Biochemist: The target is a DUF835 domain-containing protein from Acidiplasma.

Target sequence: MGFLRIIKTDRSSINSLLSRYKIGKILISDGIILDKTVLNYNVKIQRVLTPYQLENILINSHEGSFLIVISTITLESWDTMELSVVSDLIRRMVAYGNDIVINLAGPETLNCEMIQ

Starting binder: MSLDEFFTKEEAKELREAVRALAKLLLPDYPETSDKIEELVETGNDDNEDIKNFKIYEEDGFIKIAFYLFAGEFIINITIEIKRRKEQ

Structural biologist: The structures are computed, and every effect on binding is a judgment from how a prediction model rates the interface, with nothing measured.

Biochemist: Binder L26, in helix 1, packs against target L4 and I90, and its backbone hydrogen-bonds to target R91. What does L26S do?

Structural biologist: It ranks worse, and the model cannot place the binder reliably. Serine is small and polar, so it probably leaves that hydrophobic patch poorly covered.

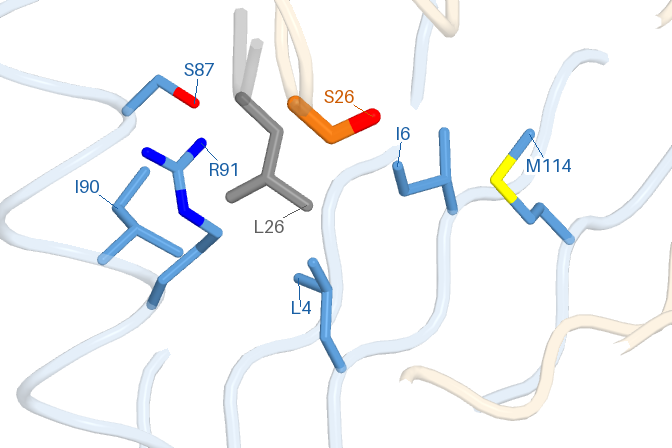
L26S near target L4, I90 and R91, with the old side chain gray, the new one orange and target residues blue. Only one of the repeated predictions is pictured each time, with dashes for its possible hydrogen bonds; the text goes by what most predictions agree on, which may be fewer bonds.

Biochemist: Next come K24S, D29L and N77V. Binder K24 hydrogen-bonds to the target backbone at L75, E76 and W78, loop residue D29 grazes target S84, and N77 in strand 3 pairs backbones with target L4.

Structural biologist: The variant is expected to hurt binding badly, and its docking is uncertain. Serine probably cannot reach the carbonyls that lysine does, though any of the mutations could contribute.

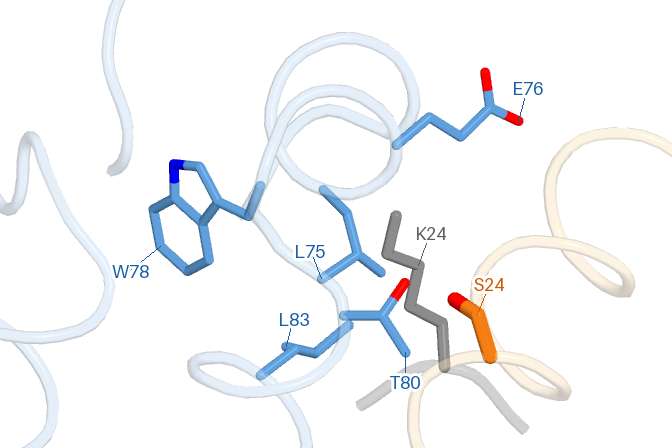
K24S beside target L75, E76 and W78.

Biochemist: What about A18S, P28Q and D29N? Binder A18 brushes target I6 and L104, P28 rests on target S84 and S87, and D29 skims S84.

Structural biologist: It is far inferior by the score, with no dependable binding mode. Losing proline's rigidity may loosen the loop after helix 1, but that mutation isn't isolated.

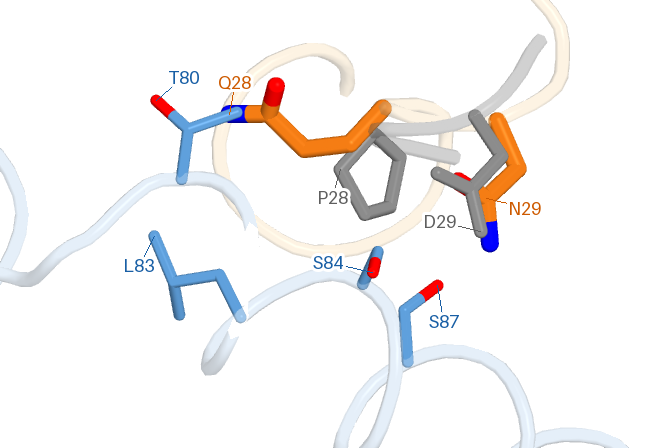
P28Q and D29N near target L83, S84 and S87.

Biochemist: Back at the binder leucine touching target L4 and I90, how does L26V fare?

Structural biologist: It ranks far better and becomes the template. Valine packs against target L4 and R91 and keeps the backbone hydrogen bond, while binder Y30 gains contact with R91. Binder P28 loses target S84, and F74 loses target Y96. Considering the serine result, the site seems to favor a compact side chain that is still hydrophobic.

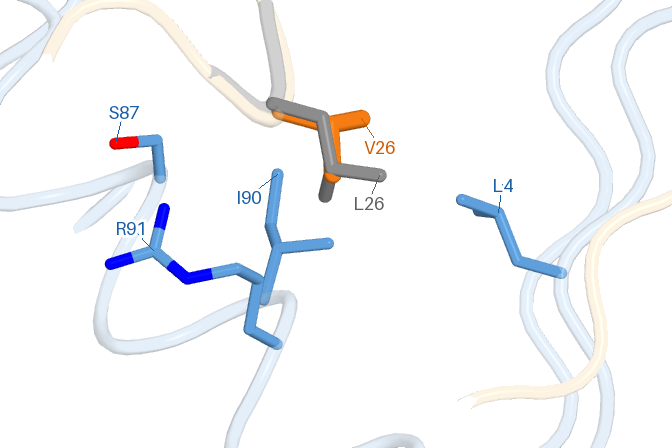
L26V among target L4, I90 and R91.

Biochemist: Now K24F, Y30N and K83R. Binder K24 holds the target backbone around E76, Y30 leans on target R91, and K83 pairs backbones with target K8 and touches T9.

Structural biologist: The set is computed to be very unfavorable, and no convincing complex emerges. Phenylalanine cannot donate lysine's hydrogen bonds, which is one plausible cause.

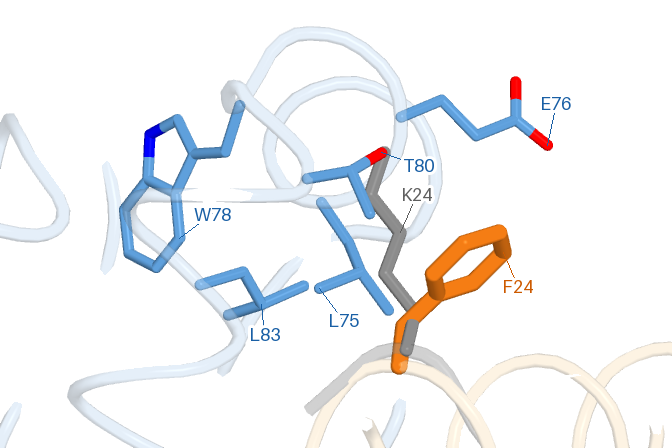
K24F beside target L75, E76 and W78.

Biochemist: And E14V, A21R and E81L? In binder helix 1, E14 touches target K8 and A21 touches target L104. On strand 3, E81 forms salt bridges with target R5 and R20.

Structural biologist: The expectation is a much weaker binder, with no trustworthy placement. Leucine cannot form those salt bridges, and arginine may be too bulky for alanine's spot.

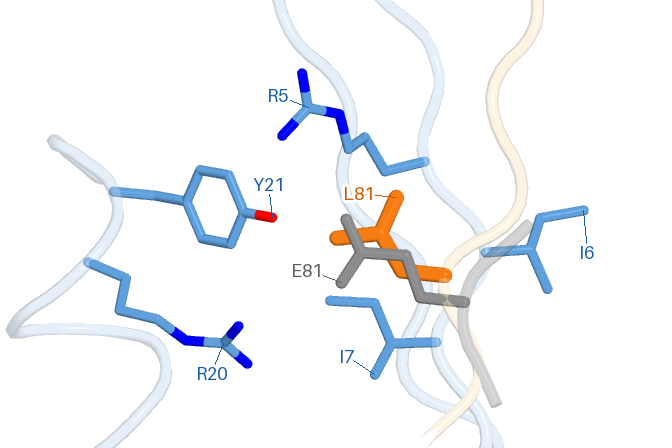
E81L, laid onto the earlier design's pose, near target R5, I7 and R20.

Biochemist: Binder T79 pairs backbones with target L4 and I6 and lies against R5. What happens with T79E?

Structural biologist: It ranks about level, so the template stays. Glutamate keeps the pairing and adds a salt bridge to target R5, which binder N77 now hydrogen-bonds to, while binder E81 loses target I7. Perhaps competition from water limits what the charge pair offers.

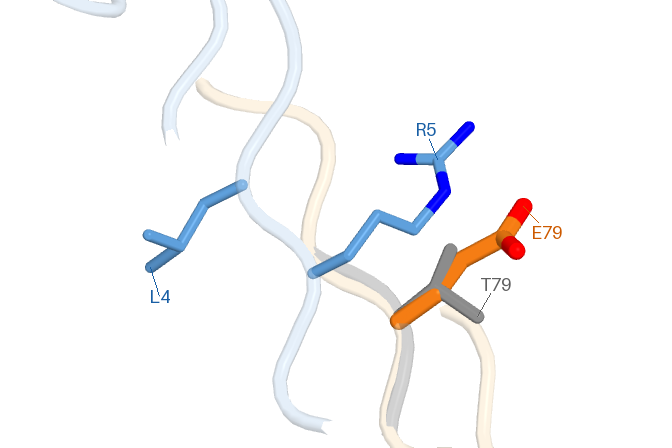
T79E beside target L4 and R5.

Biochemist: Then L22K, F74E and I75S? Binder L22 packs on target I6, F74 on target R92 and A95, and I75 on target M1.

Structural biologist: This ranks far worse, and the model finds no reliable arrangement. Swapping hydrophobic side chains for charged or polar ones probably removes useful packing.

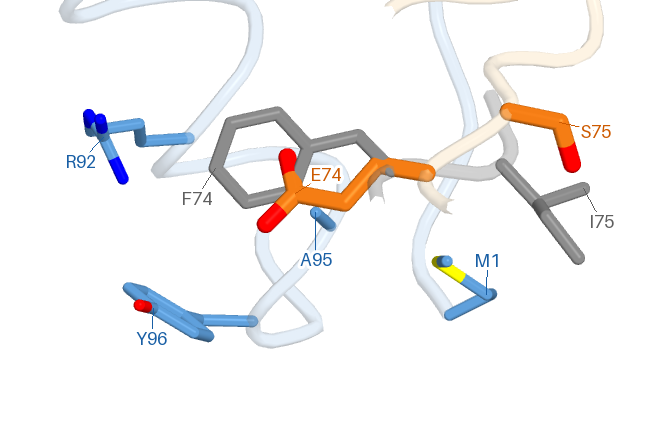
F74E and I75S near target M1, R92 and A95.

Biochemist: Consider I75R, T79E and K83Q, all on binder strand 3, where the old residues contact target M1, R5 and T9, respectively.

Structural biologist: Together they are expected to help, and all enter the template. Binder R75 only grazes target M1 and A95, E79 forms a salt bridge with target R5, and Q83 adds a hydrogen bond to target R11. Binder F62 gains target R20, while I82 loses target K8. Less positive charge near R5 and R11 may help, but T79E alone is neutral, so the gain seems to need one or both companions.

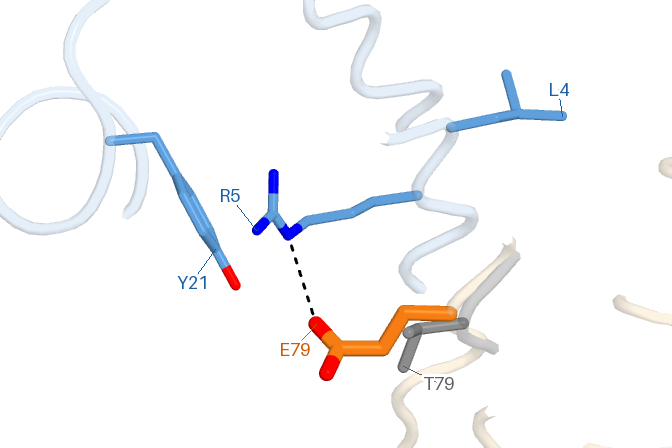
T79E near target L4, R5 and Y21.

Biochemist: How about Y30I, Y68A and R85K? Binder Y30 touches target R91, Y68 in strand 2 has no lasting target contact, and R85 packs and forms a salt bridge with target D10.

Structural biologist: The variant is far inferior by the score. Binder I30 loses target R91, and K85 keeps the salt bridge without the packing. A new salt bridge from binder D29 to R91 doesn't compensate. A68 stays clear of the target but might weaken the binder's own fold.

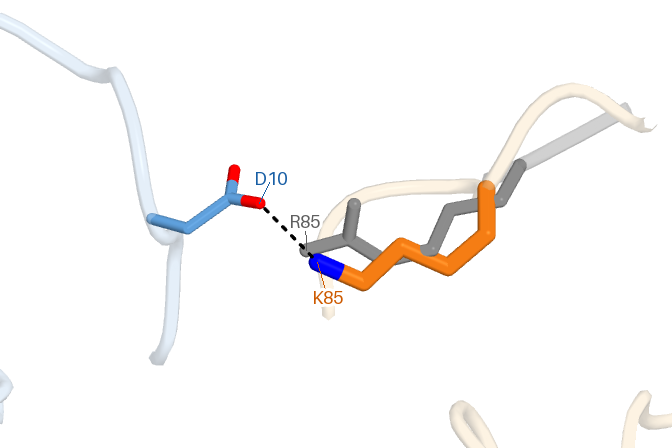
R85K beside target D10.

Biochemist: Next are E14D, K24R and F54Y. Binder E14 touches target K8, K24 hydrogen-bonds to the target backbone at L75, E76 and W78, and F54 makes no consistent contact.

Structural biologist: This is expected to be a stronger binder and takes over as template. Binder R24 keeps the hydrogen bonds to target L75 and W78 and forms a salt bridge with E76. Binder D14 still touches target K8, though near the like-charged D10, and Y54 stays off the interface. Arginine's broad charged tip is a plausible explanation, but it isn't tested alone.

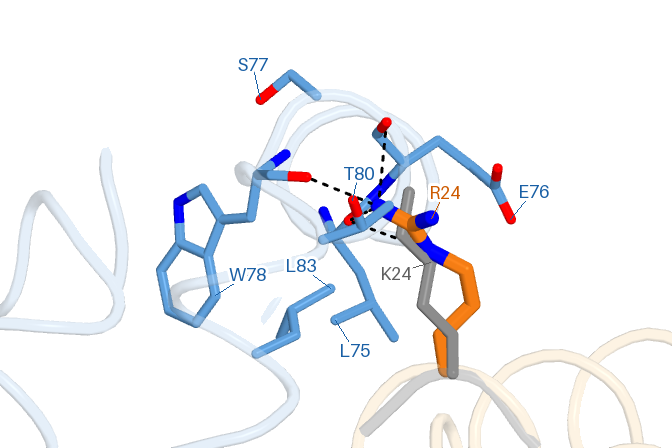
K24R among target L75, E76, W78 and L83.

Biochemist: What of Y30W, F62L and E81Y? Binder Y30 sits on target R91 and F62 on target T9 and R20, while E81 has a salt bridge to R20 and a hydrogen bond to target Y21.

Structural biologist: They are computed to be unfavorable. Binder W30 keeps target R91, but L62 loses target R20. Binder Y81 packs on target R5 and I7 and retains its backbone pairing, giving up the salt bridge and the bond to Y21. Binder R24 also loses its salt bridge. Leaving target R20 without those partners may be the main cost.

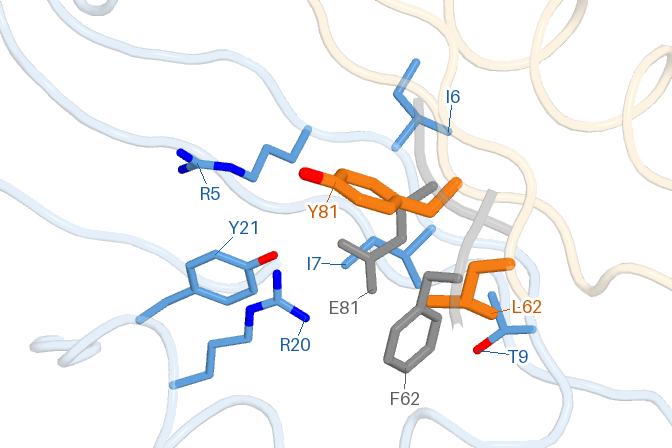
E81Y and F62L near target R5, T9, R20 and Y21.

Biochemist: Binder N77 hydrogen-bonds to the backbone of target G2, packs on F3 and pairs with L4. And N77D?

Structural biologist: The ranking is essentially unchanged, and it isn't adopted. Aspartate loses the bond to target G2 and keeps the rest, suggesting that bond matters little.

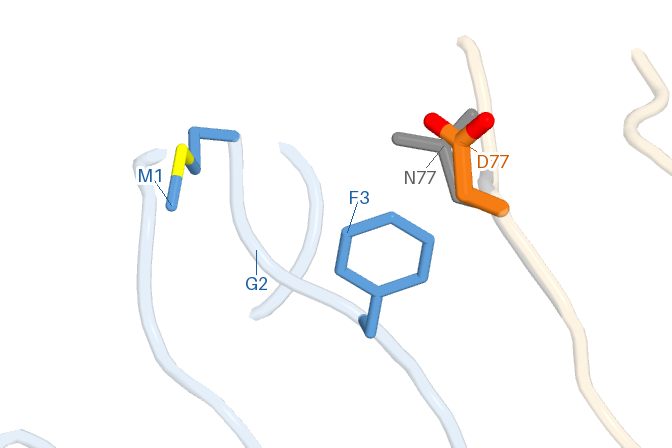
N77D beside target M1, G2 and F3.

Biochemist: Now R20Y, L25F and F74Y. Binder R20 has a salt bridge to target E76, L25 packs on target L75, I90 and I102, and F74 on target R92, A95 and Y96.

Structural biologist: It is a tie by the score, so the template holds. Binder F25 also reaches target L54, I68, I70 and W78, Y20 packs on target L75 and E76, and Y74 adds target R91. However, binder positions 20 and 24 both lose their salt bridges to target E76, which may cancel the extra packing.

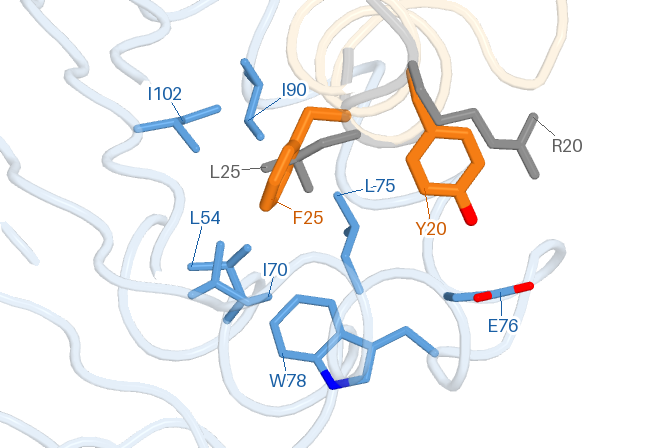
L25F and R20Y near target L54, L75, E76, W78 and I90.

Biochemist: What about D14M, F62D and N77Q? Binder D14 touches target K8, F62 touches target T9 and R20, and N77 contacts target G2, F3 and L4.

Structural biologist: The combination is expected to hurt. Binder M14 adds target T9, Q77 loses target G2, and D62 trades its packing for a salt bridge to target R11. Binder R85 loses its salt bridge to target D10. Since N77D drops the G2 bond harmlessly, losing the ring at 62 is a likelier suspect.

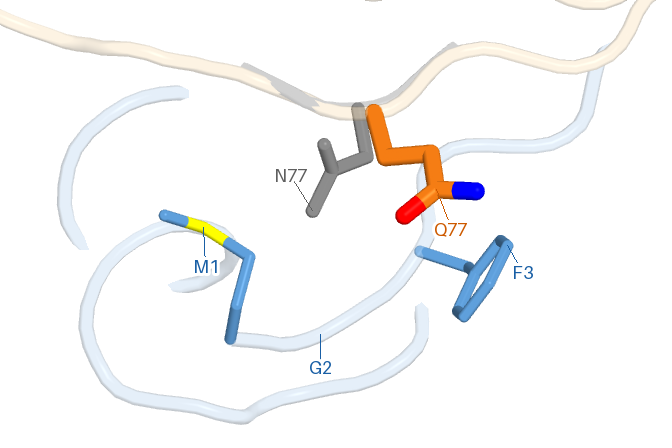
N77Q beside target M1, G2 and F3.

Biochemist: And D29G, E79V and I82V? Binder D29 hydrogen-bonds to target S84, E79 has its salt bridge to target R5, and I82 just reaches target K8.

Structural biologist: It ranks far worse, with no credible docking. Glycine may make the loop too flexible, and valine at 79 offers target R5 no polar partner, but the effects can't be separated.

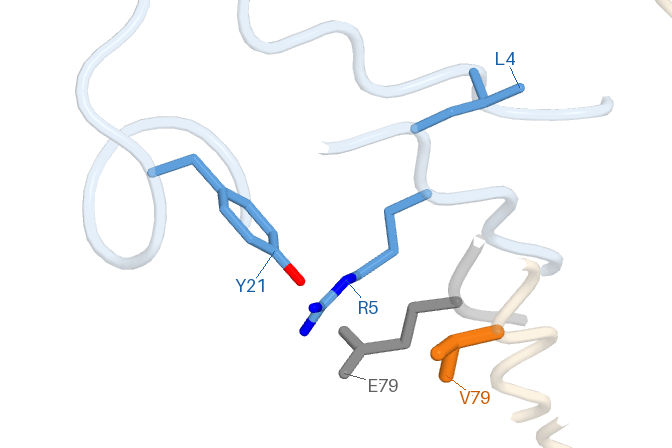
E79V near target L4, R5 and Y21.

Biochemist: Which design is best overall?

Structural biologist: The one carrying E14D, K24R, L26V, F54Y, I75R, T79E and K83Q. It ranks far better than the start, with a confidently predicted interface.

Final binder: MSLDEFFTKEEAKDLREAVRALARLVLPDYPETSDKIEELVETGNDDNEDIKNYKIYEEDGFIKIAFYLFAGEFRINIEIEIQRRKEQ

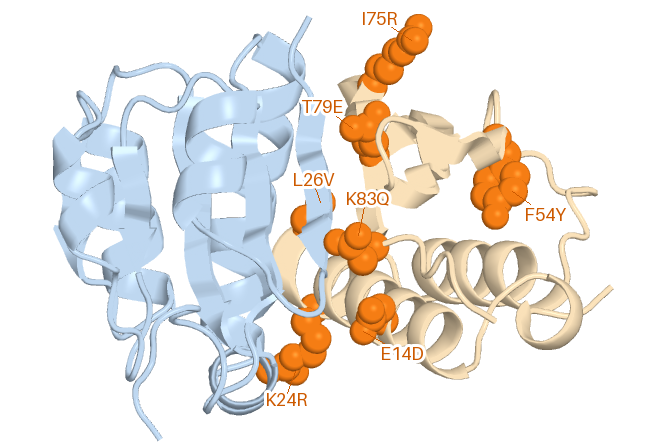
The final complex, with the target pale blue, the binder pale orange and side chains that differ from the start as orange spheres.

Biochemist: So what does this target want from a binder?

Structural biologist: The predictions favor a strand that pairs with target L4, I6 and K8 through binder positions 77, 79, 81 and 83. Beside it, they favor a helix with hydrophobic residues at 21, 22, 25 and 26, covering target L4, I6, L75, I90, I102 and L104. The clearest single lesson is compact valine at 26, where serine is disfavored.

The remaining preferences come from combined mutations and are less certain. They favor a long, positive hydrogen-bond donor at binder 24 for the target backbone near E76, and glutamate at 81 facing target R20. They also favor aromatic rings at binder 30, 62 and 74, against target R91, R20 and A95, respectively. They argue against putting charges on the hydrophobic face, loosening the loop at binder 28 and 29, or assuming that an extra contact brings a gain.